Reading a nanobody's predicted grip on a Deinococcus CAP domain

The surface covered by this binder is mostly loop: two neighboring stretches of the target, one rich in phenylalanine and the other carrying a proline and a tyrosine, with a little helix and strand at the edges. It offers exposed rings, a few acidic side chains and a good deal of accessible backbone. The target is a CAP domain-containing protein from Deinococcus, and the binder is a nanobody, a single antibody domain that makes contact through three loops, CDR1 to CDR3. Structures and binding effects alike are computed here; none has been measured, and whether any of these designs really binds is unknown.

Target sequence: MPFETEVLRLTNQARARGWNCETQQWGGPALPPLQRDSRLEVAALAQSAGMALYGFFDHRSAVDGSTPSERVEATGLRARASGENIAAGQETPEEVVQGWLHSPGHCHNIMGDYTRVGVSYVYRQDSPYLRYWTQVFATPAE
Starting nanobody: DVQLQASGGGSVQAGGSLRLSCVASQNLSPGIAMGWYRQVPGSQRERVALIAGDNILYAGSVEGRFTISRDNAKNSIYLQMNNLKPEDSAVYYCRAWLRKSYWGQGTQVTVSS

Predicted starting complex, target first:
Amino acid sequence: MPFETEVLRLTNQARARGWNCETQQWGGPALPPLQRDSRLEVAALAQSAGMALYGFFDHRSAVDGSTPSERVEATGLRARASGENIAAGQETPEEVVQGWLHSPGHCHNIMGDYTRVGVSYVYRQDSPYLRYWTQVFATPAE
Amino acid sequence: DVQLQASGGGSVQAGGSLRLSCVASQNLSPGIAMGWYRQVPGSQRERVALIAGDNILYAGSVEGRFTISRDNAKNSIYLQMNNLKPEDSAVYYCRAWLRKSYWGQGTQVTVSS
């Protein structure tokens, strides 16, 4: 799991330093770190593995038609908010996190008002993009 | 099963252009990966270009010269090949992914000096 750990570290580094999604510069408000959540890791793995096995790149899964929030719900986590970032083809955690930070929609998830995160990296030689990355964010309803 | 029909190959002088087409036998959602590969005799097939949703990827040797596109209404992908070089000569295959991969029959591209 070293890639997932590094993606988490870089995500929390961006939050702690205060990345500004609109200007794409440092100097935005610092945010608390996201806490690792094993249920969100399960949801993230389902998406990364699904993309790798079924050869798709979409938030809606071609495996079962599920949306990101439905995958979170399926783990038993009751969330009042959730989000998802996906990527395919990037070779390193640095590349994937930088790509997300420079994409405003993805950046808003990283710098969002969430408390929990799960990350999954999948490599599959027979897949279109080889490497698939998913972050799933949530704030529990309690 | 999905069947793929590739066309648009041919012979052209170096510096010229060709446009390849690949038609799928059924409607594939935009997020399903499709792409182009090429093969010269005695070598493995190599990836040229991929498209899945908004995610496009090119081999370094063709970036800036080739453009992949998708027309979902026609169940088709295309490869616009500009500024062709003799080293681009190969059989070009299209590919689609649906739990497993499917290949087109190939279309020959020959680029003369």

Residues are numbered sequentially along each chain. In the starting model, binder CDR1 lies along the first target loop, where Gly31 and Ala33 pair backbone to backbone with Phe57 and Gly55. CDR2 covers the second loop: Leu50, Ala52, Asn55 and Leu57 all pack against target Tyr129. In CDR3, Trp97 rests on Gly55, Ser127 and Pro128, while Arg99 lies against Tyr54.

The first mutant changes CDR2 and CDR3 together. Effect on affinity, Gly53 to Asn with Arg99 to Lys: strongly beneficial, by prediction. Gly53 has no side chain and only grazes target Phe57. Asn53 hydrogen-bonds through its side chain to the Phe57 backbone and to Asp58. Lys99 keeps the contact with Tyr54 that Arg99 had. The new contacts are all at position 53, where a small polar side chain probably suits the polar groups in reach, but the two mutations are not separated. Both carry forward, and this mutant becomes the running best.

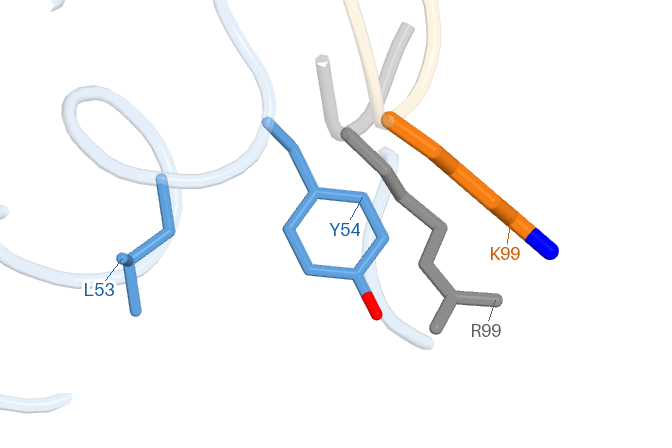
Arg99 to Lys beside target Leu53 and Tyr54, with the old side chain gray, the new one orange and the target's residues blue. Throughout, dashed lines are the polar contacts of just the one model drawn; the text follows the consensus of the predictions, so the two can differ.

The next mutant stays in CDR2. Quick pass on Leu50 to Thr plus Asn53 to Asp: predicted to hurt binding badly. Thr50 still packs on Pro128 and Tyr129 and even adds a side-chain hydrogen bond to the Pro128 backbone. Asp53, however, loses both of Asn53's hydrogen bonds. It places a negative charge near the target's own negative Asp58, so repulsion is a likely reason. The running best stands.

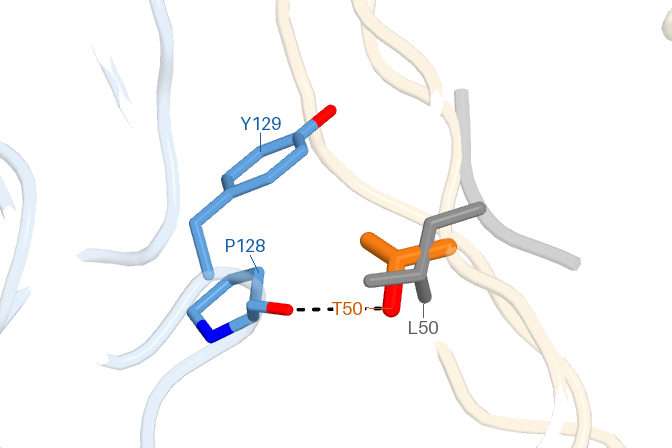
Leu50 to Thr, shown with target Pro128 and Tyr129.

Engineered into the running best, the Ile56 to Thr mutation is predicted to loosen binding to the target. Position 56 is in CDR2, between two residues that pack on Tyr129, yet its own side chain only grazes that ring, before and after the change. The contacts therefore don't explain the loss. Ile56 stays.

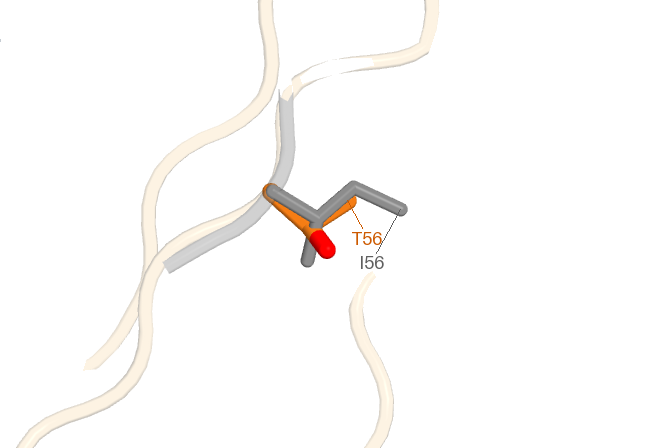
Ile56 to Thr, with no target residue close enough to be drawn.

Under Gly31 to Tyr and Asn53 to Lys, the interface with the target is expected to become far weaker. Gly31, in CDR1, pairs through its backbone with Phe57, and Asn53 bonds to the same residue's backbone and to Asp58. With both replaced, the model finds no placement it can trust, so there are no new contacts to read. A bulky tyrosine probably crowds a spot where the binder had no side chain at all, though Lys53 may share the blame. Neither mutation is kept.

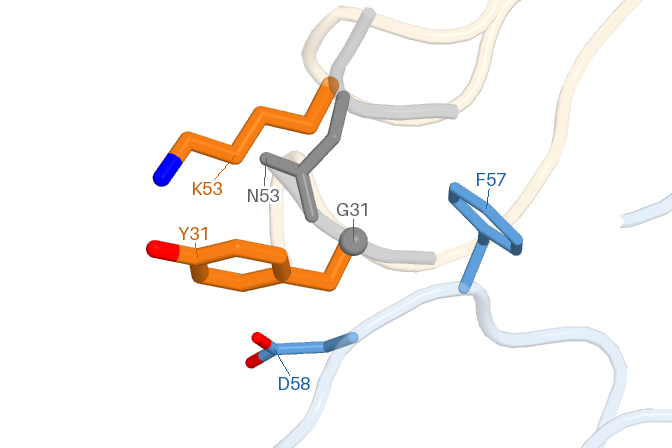
Gly31 to Tyr and Asn53 to Lys, shown with target Phe57 and Asp58.

Effect on affinity, Ala52 to Pro with Leu57 to Asp: detrimental, by prediction. Both positions are in CDR2 and face Tyr129. Pro52 keeps the backbone hydrogen bond to Tyr129 but loses the packing, and Asp57 makes no lasting contact where Leu57 lay on the ring. Nearby, Asn53 loses its hydrogen bonds and Asn55 its packing on Phe57. A charged aspartate is likely a poor substitute for a greasy leucine against an aromatic ring, but the damage can't be divided between the two mutations. The running best is unchanged.

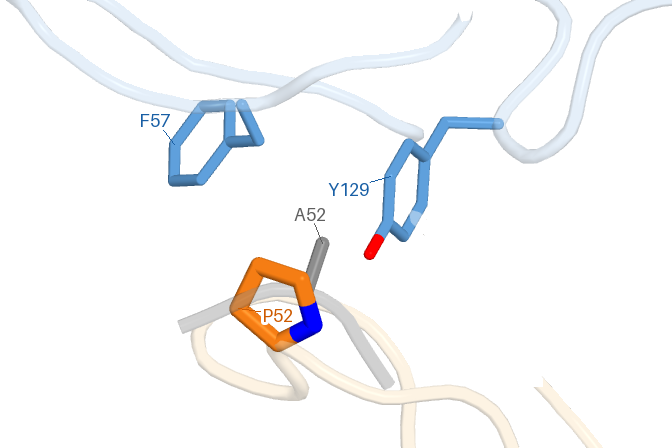
Ala52 to Pro, shown with target Phe57 and Tyr129.

Quick pass on Leu50 to Val plus Ile51 to Phe: predicted to hurt binding badly. Leu50 packs on Pro128 and Tyr129, while its neighbor Ile51 only skims Tyr129. The mutant has no reliable modelled position on the target, so its contacts can't be compared. Phenylalanine is much larger than isoleucine and may not fit at 51, but valine's shorter reach at 50 could matter too. Both original residues remain.

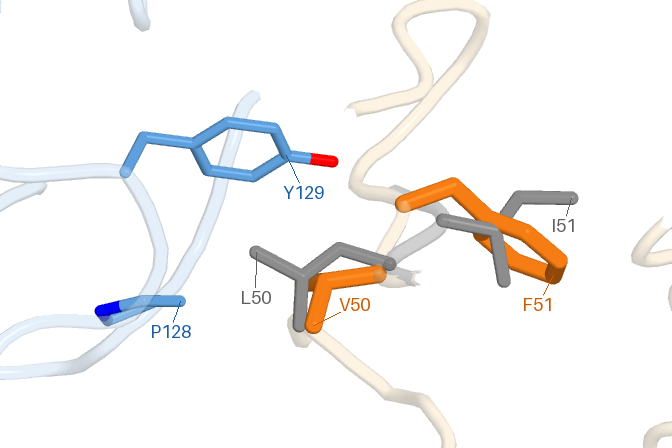
Leu50 to Val and Ile51 to Phe, the variant laid onto the earlier design's pose, with target Pro128 and Tyr129.

Engineered into the running best, the Ala33 to Pro mutation is predicted to loosen binding to the target. Ala33, in CDR1, pairs backbone to backbone with Gly55 and packs on Pro128. Pro33 touches more of the target, reaching Gly55, Phe56, Pro128 and Tyr129, but the backbone pairing is gone, and Lys99 in CDR3 comes away from Tyr54. The extra packing probably doesn't repay those losses. Ala33 stays.

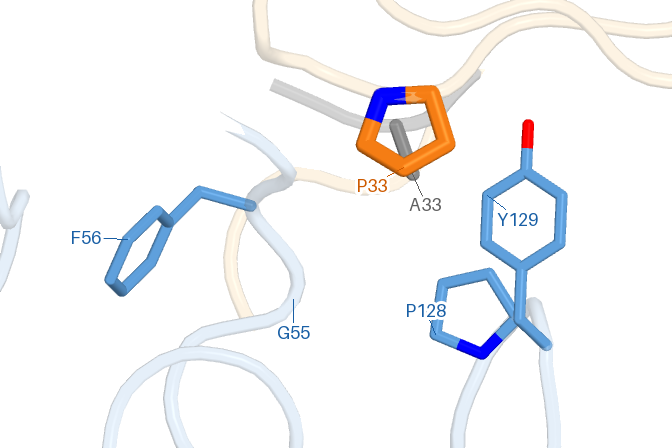
Ala33 to Pro, shown with target Gly55, Phe56, Pro128 and Tyr129.

Under Ala52 to Gly and Leu98 to Val, the interface with the target is expected to become far weaker. Ala52 both packs on Tyr129 and hydrogen-bonds to it through its backbone; Leu98, in CDR3, only brushes Tyr54. The model can't place this mutant with confidence. Glycine has no side chain to pack on the tyrosine, which may contribute, but the pair was tried only together. Neither mutation is carried on.

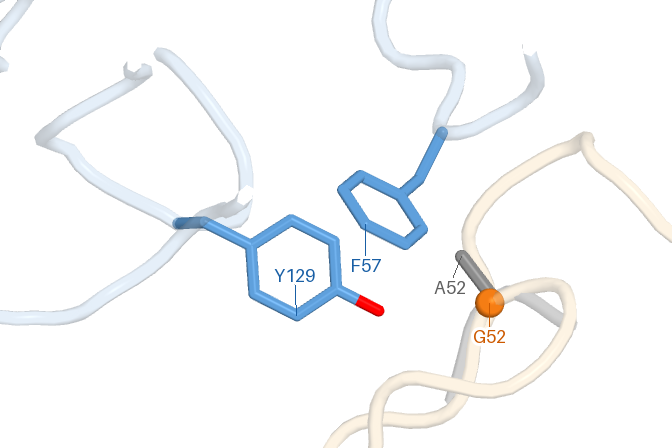
Ala52 to Gly, shown with target Phe57 and Tyr129.

Effect on affinity, Ala33 to Arg with Asn53 to His: strongly detrimental, by prediction. Ala33 sits close against Gly55 and Pro128, and Asn53 holds Phe57 and Asp58. No dependable pose emerges once both change. A long, charged arginine is probably too big for the space a small alanine fills, while the share due to His53 is unknown. The running best stands.

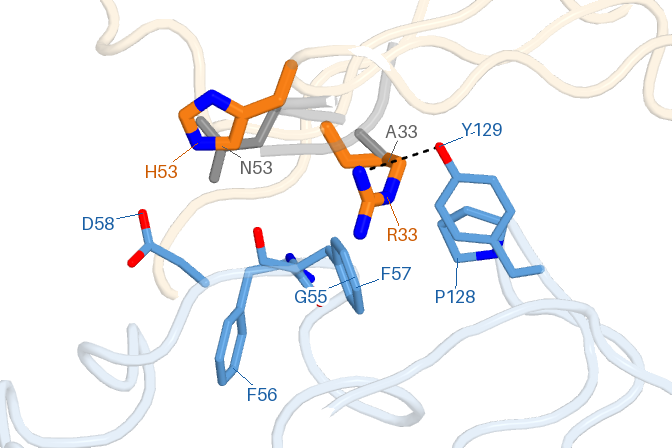
Ala33 to Arg and Asn53 to His, shown with target Gly55, Phe56, Phe57, Asp58, Pro128 and Tyr129.

Quick pass on Leu50 to Met plus Leu57 to Thr: predicted to help binding. Met50 still packs on Pro128 and Tyr129, and Thr57 still packs on Tyr129. Trp97 also picks up Ser127, but the Thr50 mutant gained that contact as well and fared far worse, so it is weak evidence. Methionine is about as greasy as leucine, which may be why position 50 tolerates it. Both mutations carry forward into a new running best.

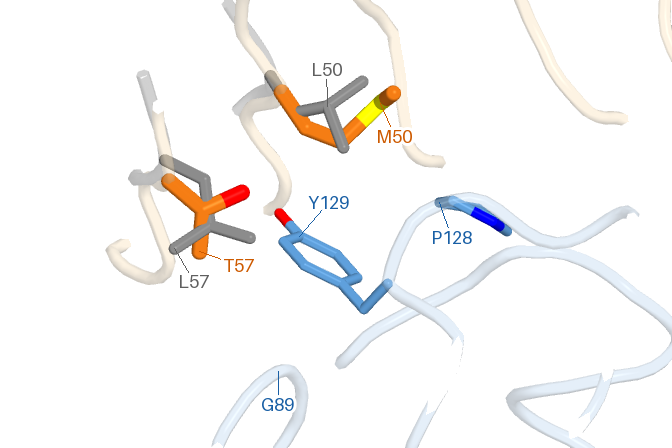
Leu50 to Met and Leu57 to Thr, shown with target Gly89, Pro128 and Tyr129.

Engineered into the running best, the Ile51 to Val and Thr57 to Ser mutations are predicted to leave binding to the target about as it was. Val51 skims Tyr129 just as Ile51 did, and Ser57 keeps Thr57's packing on that ring. Both swaps are modest in size and preserve character, which fits the small effect. With nothing gained, Ile51 and Thr57 are retained.

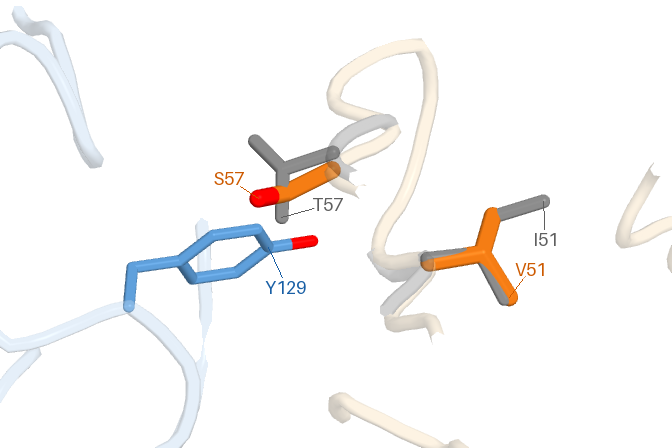
Thr57 to Ser and Ile51 to Val, shown with target Tyr129.

Under Ile32 to Ser, the interface with the target is expected to become far stronger. Position 32 is in CDR1, between the two residues that pair with the target's backbone. Ile32 lightly touches Gly55, Phe56 and Ala62; Ser32 lightly touches only the first two. The contacts don't account for so large a gain, and its cause stays open. Ser32 carries forward in the new running best.

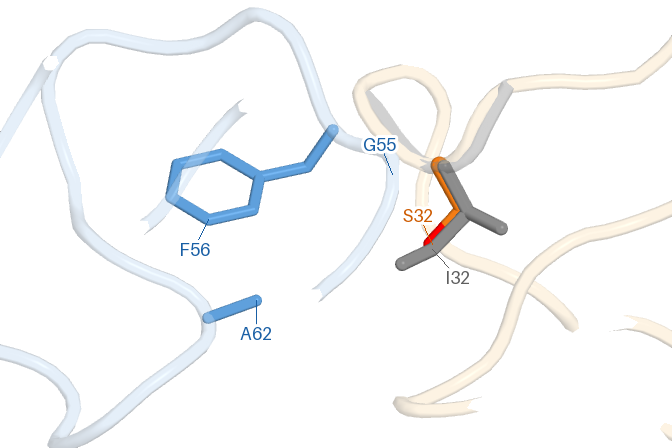
Ile32 to Ser, shown with target Gly55, Phe56 and Ala62.

Effect on affinity, Ala33 to Asn with Thr57 to Met: strongly detrimental, by prediction. On paper the contacts grow. Asn33 keeps the backbone pairing with Gly55, packs on Gly55, Pro128 and Tyr129, and hydrogen-bonds to Tyr129, while Met57 reaches Gly89 as well as Tyr129. But Ala52 loses its packing on Tyr129, and two larger side chains may be crowding that ring. Neither is kept.

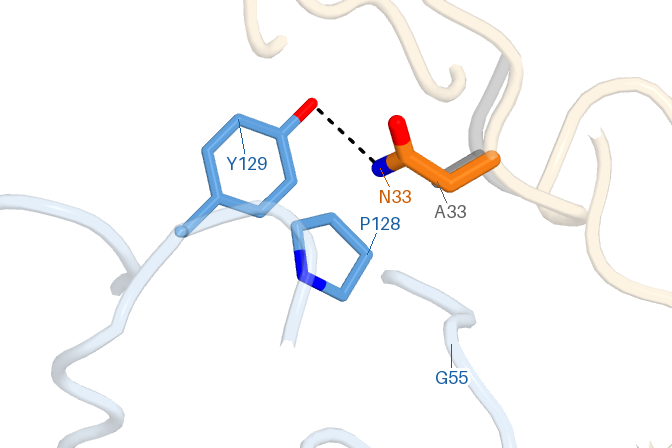
Ala33 to Asn, shown with target Gly55, Pro128 and Tyr129.

Quick pass on Arg95 to His plus Lys99 to His: predicted to hurt binding badly. Both residues are in CDR3. In the running best, Arg95 forms a salt bridge with target Asp126; His95 makes no lasting contact. His99 still packs on Tyr54, as Lys99 did. Losing the charge pairing is the likelier cause, since histidine is mostly uncharged at neutral pH, though the pair isn't split. Arg95 and Lys99 stay.

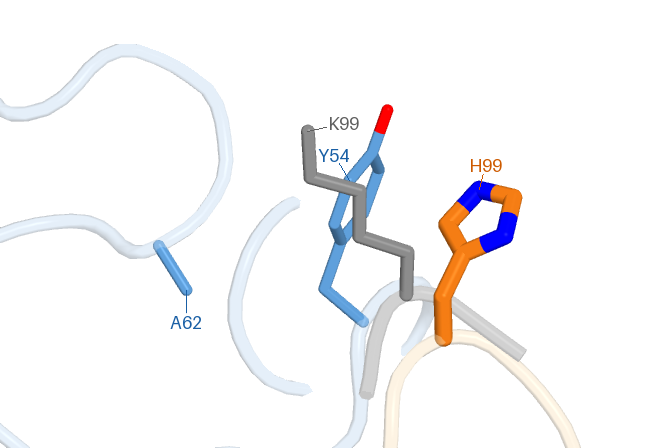
Lys99 to His, shown with target Tyr54 and Ala62.

Engineered into the running best, the Ala33 to Tyr and Asn55 to Gln mutations are predicted to loosen binding to the target severely. Asn55, in CDR2, packs on Phe57 and Tyr129, and hydrogen-bonds through its side chain to the Ala88 backbone and through its own backbone to Tyr129. The mutant's pose is too uncertain to show what survives. Tyrosine is probably too bulky for Ala33's place, but Gln55 could also be at fault. The running best is unchanged.

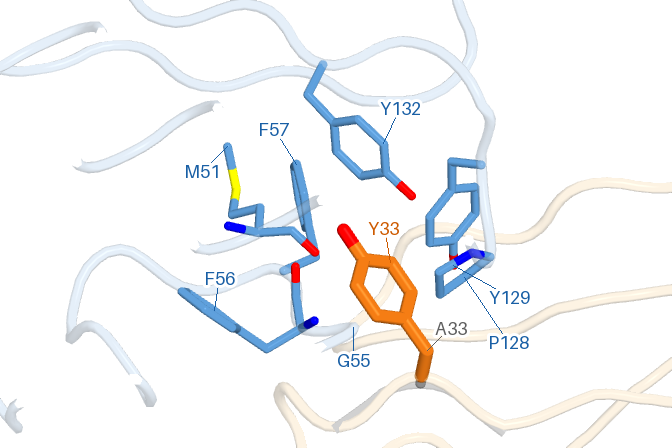
Ala33 to Tyr, the variant laid onto the earlier design's pose, with target Met51, Gly55, Phe56, Phe57, Pro128, Tyr129 and Tyr132.

Under Ala52 to Met and Trp97 to Phe, the interface with the target is expected to become far weaker. Ala52 packs on Tyr129, and Trp97 lies on Gly55 and Pro128. Again, no trustworthy arrangement comes out of the modelling. Phenylalanine is smaller than tryptophan and may cover less of that surface, while methionine may be too large at 52; the result doesn't distinguish them. Neither is adopted.

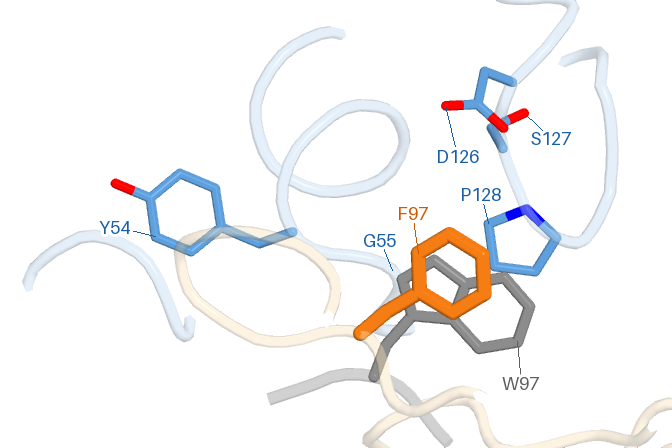
Trp97 to Phe, shown with target Tyr54, Gly55, Asp126, Ser127 and Pro128.

The overall best is therefore the Ile32 to Ser mutant, which also carries Leu50 to Met, Gly53 to Asn, Leu57 to Thr and Arg99 to Lys. It is predicted to bind far better than the starting design.

Final nanobody: DVQLQASGGGSVQAGGSLRLSCVASQNLSPGSAMGWYRQVPGSQRERVAMIANDNITYAGSVEGRFTISRDNAKNSIYLQMNNLKPEDSAVYYCRAWLKKSYWGQGTQVTVSS

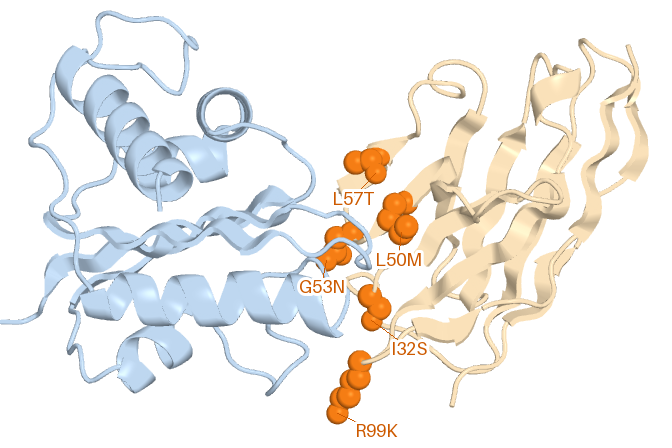
The whole final complex, target pale blue and binder pale orange, with the side chains that differ from the start as orange spheres.

What the predictions favor is a close fit over the two loops, with small residues where the chains run near each other. At 33, alanine is preferred: proline alone weakens the interface, and arginine, asparagine and tyrosine each fail in a pair. Ala52 and Gly31 also look best left alone, though they were changed only alongside other residues. Around Tyr129, position 50 seems to want a greasy side chain such as leucine or methionine, and position 57 accepts threonine or serine, while aspartate and methionine there appear in weakened pairs. Asparagine suits 53, within reach of Phe57's backbone and Asp58; aspartate, lysine and histidine all appear in failed pairs. Keeping Asn55, Trp97 and Arg95 is prudent, the last for its charge pairing with Asp126, and lysine serves well at 99 against Tyr54. Serine at 32 and isoleucine at 56 are each favored by a single-mutation comparison, for reasons the contacts don't reveal. Above all, more contact is not always better: both Pro33 and the Asn33 pair touch more of the target and are still predicted to bind less well.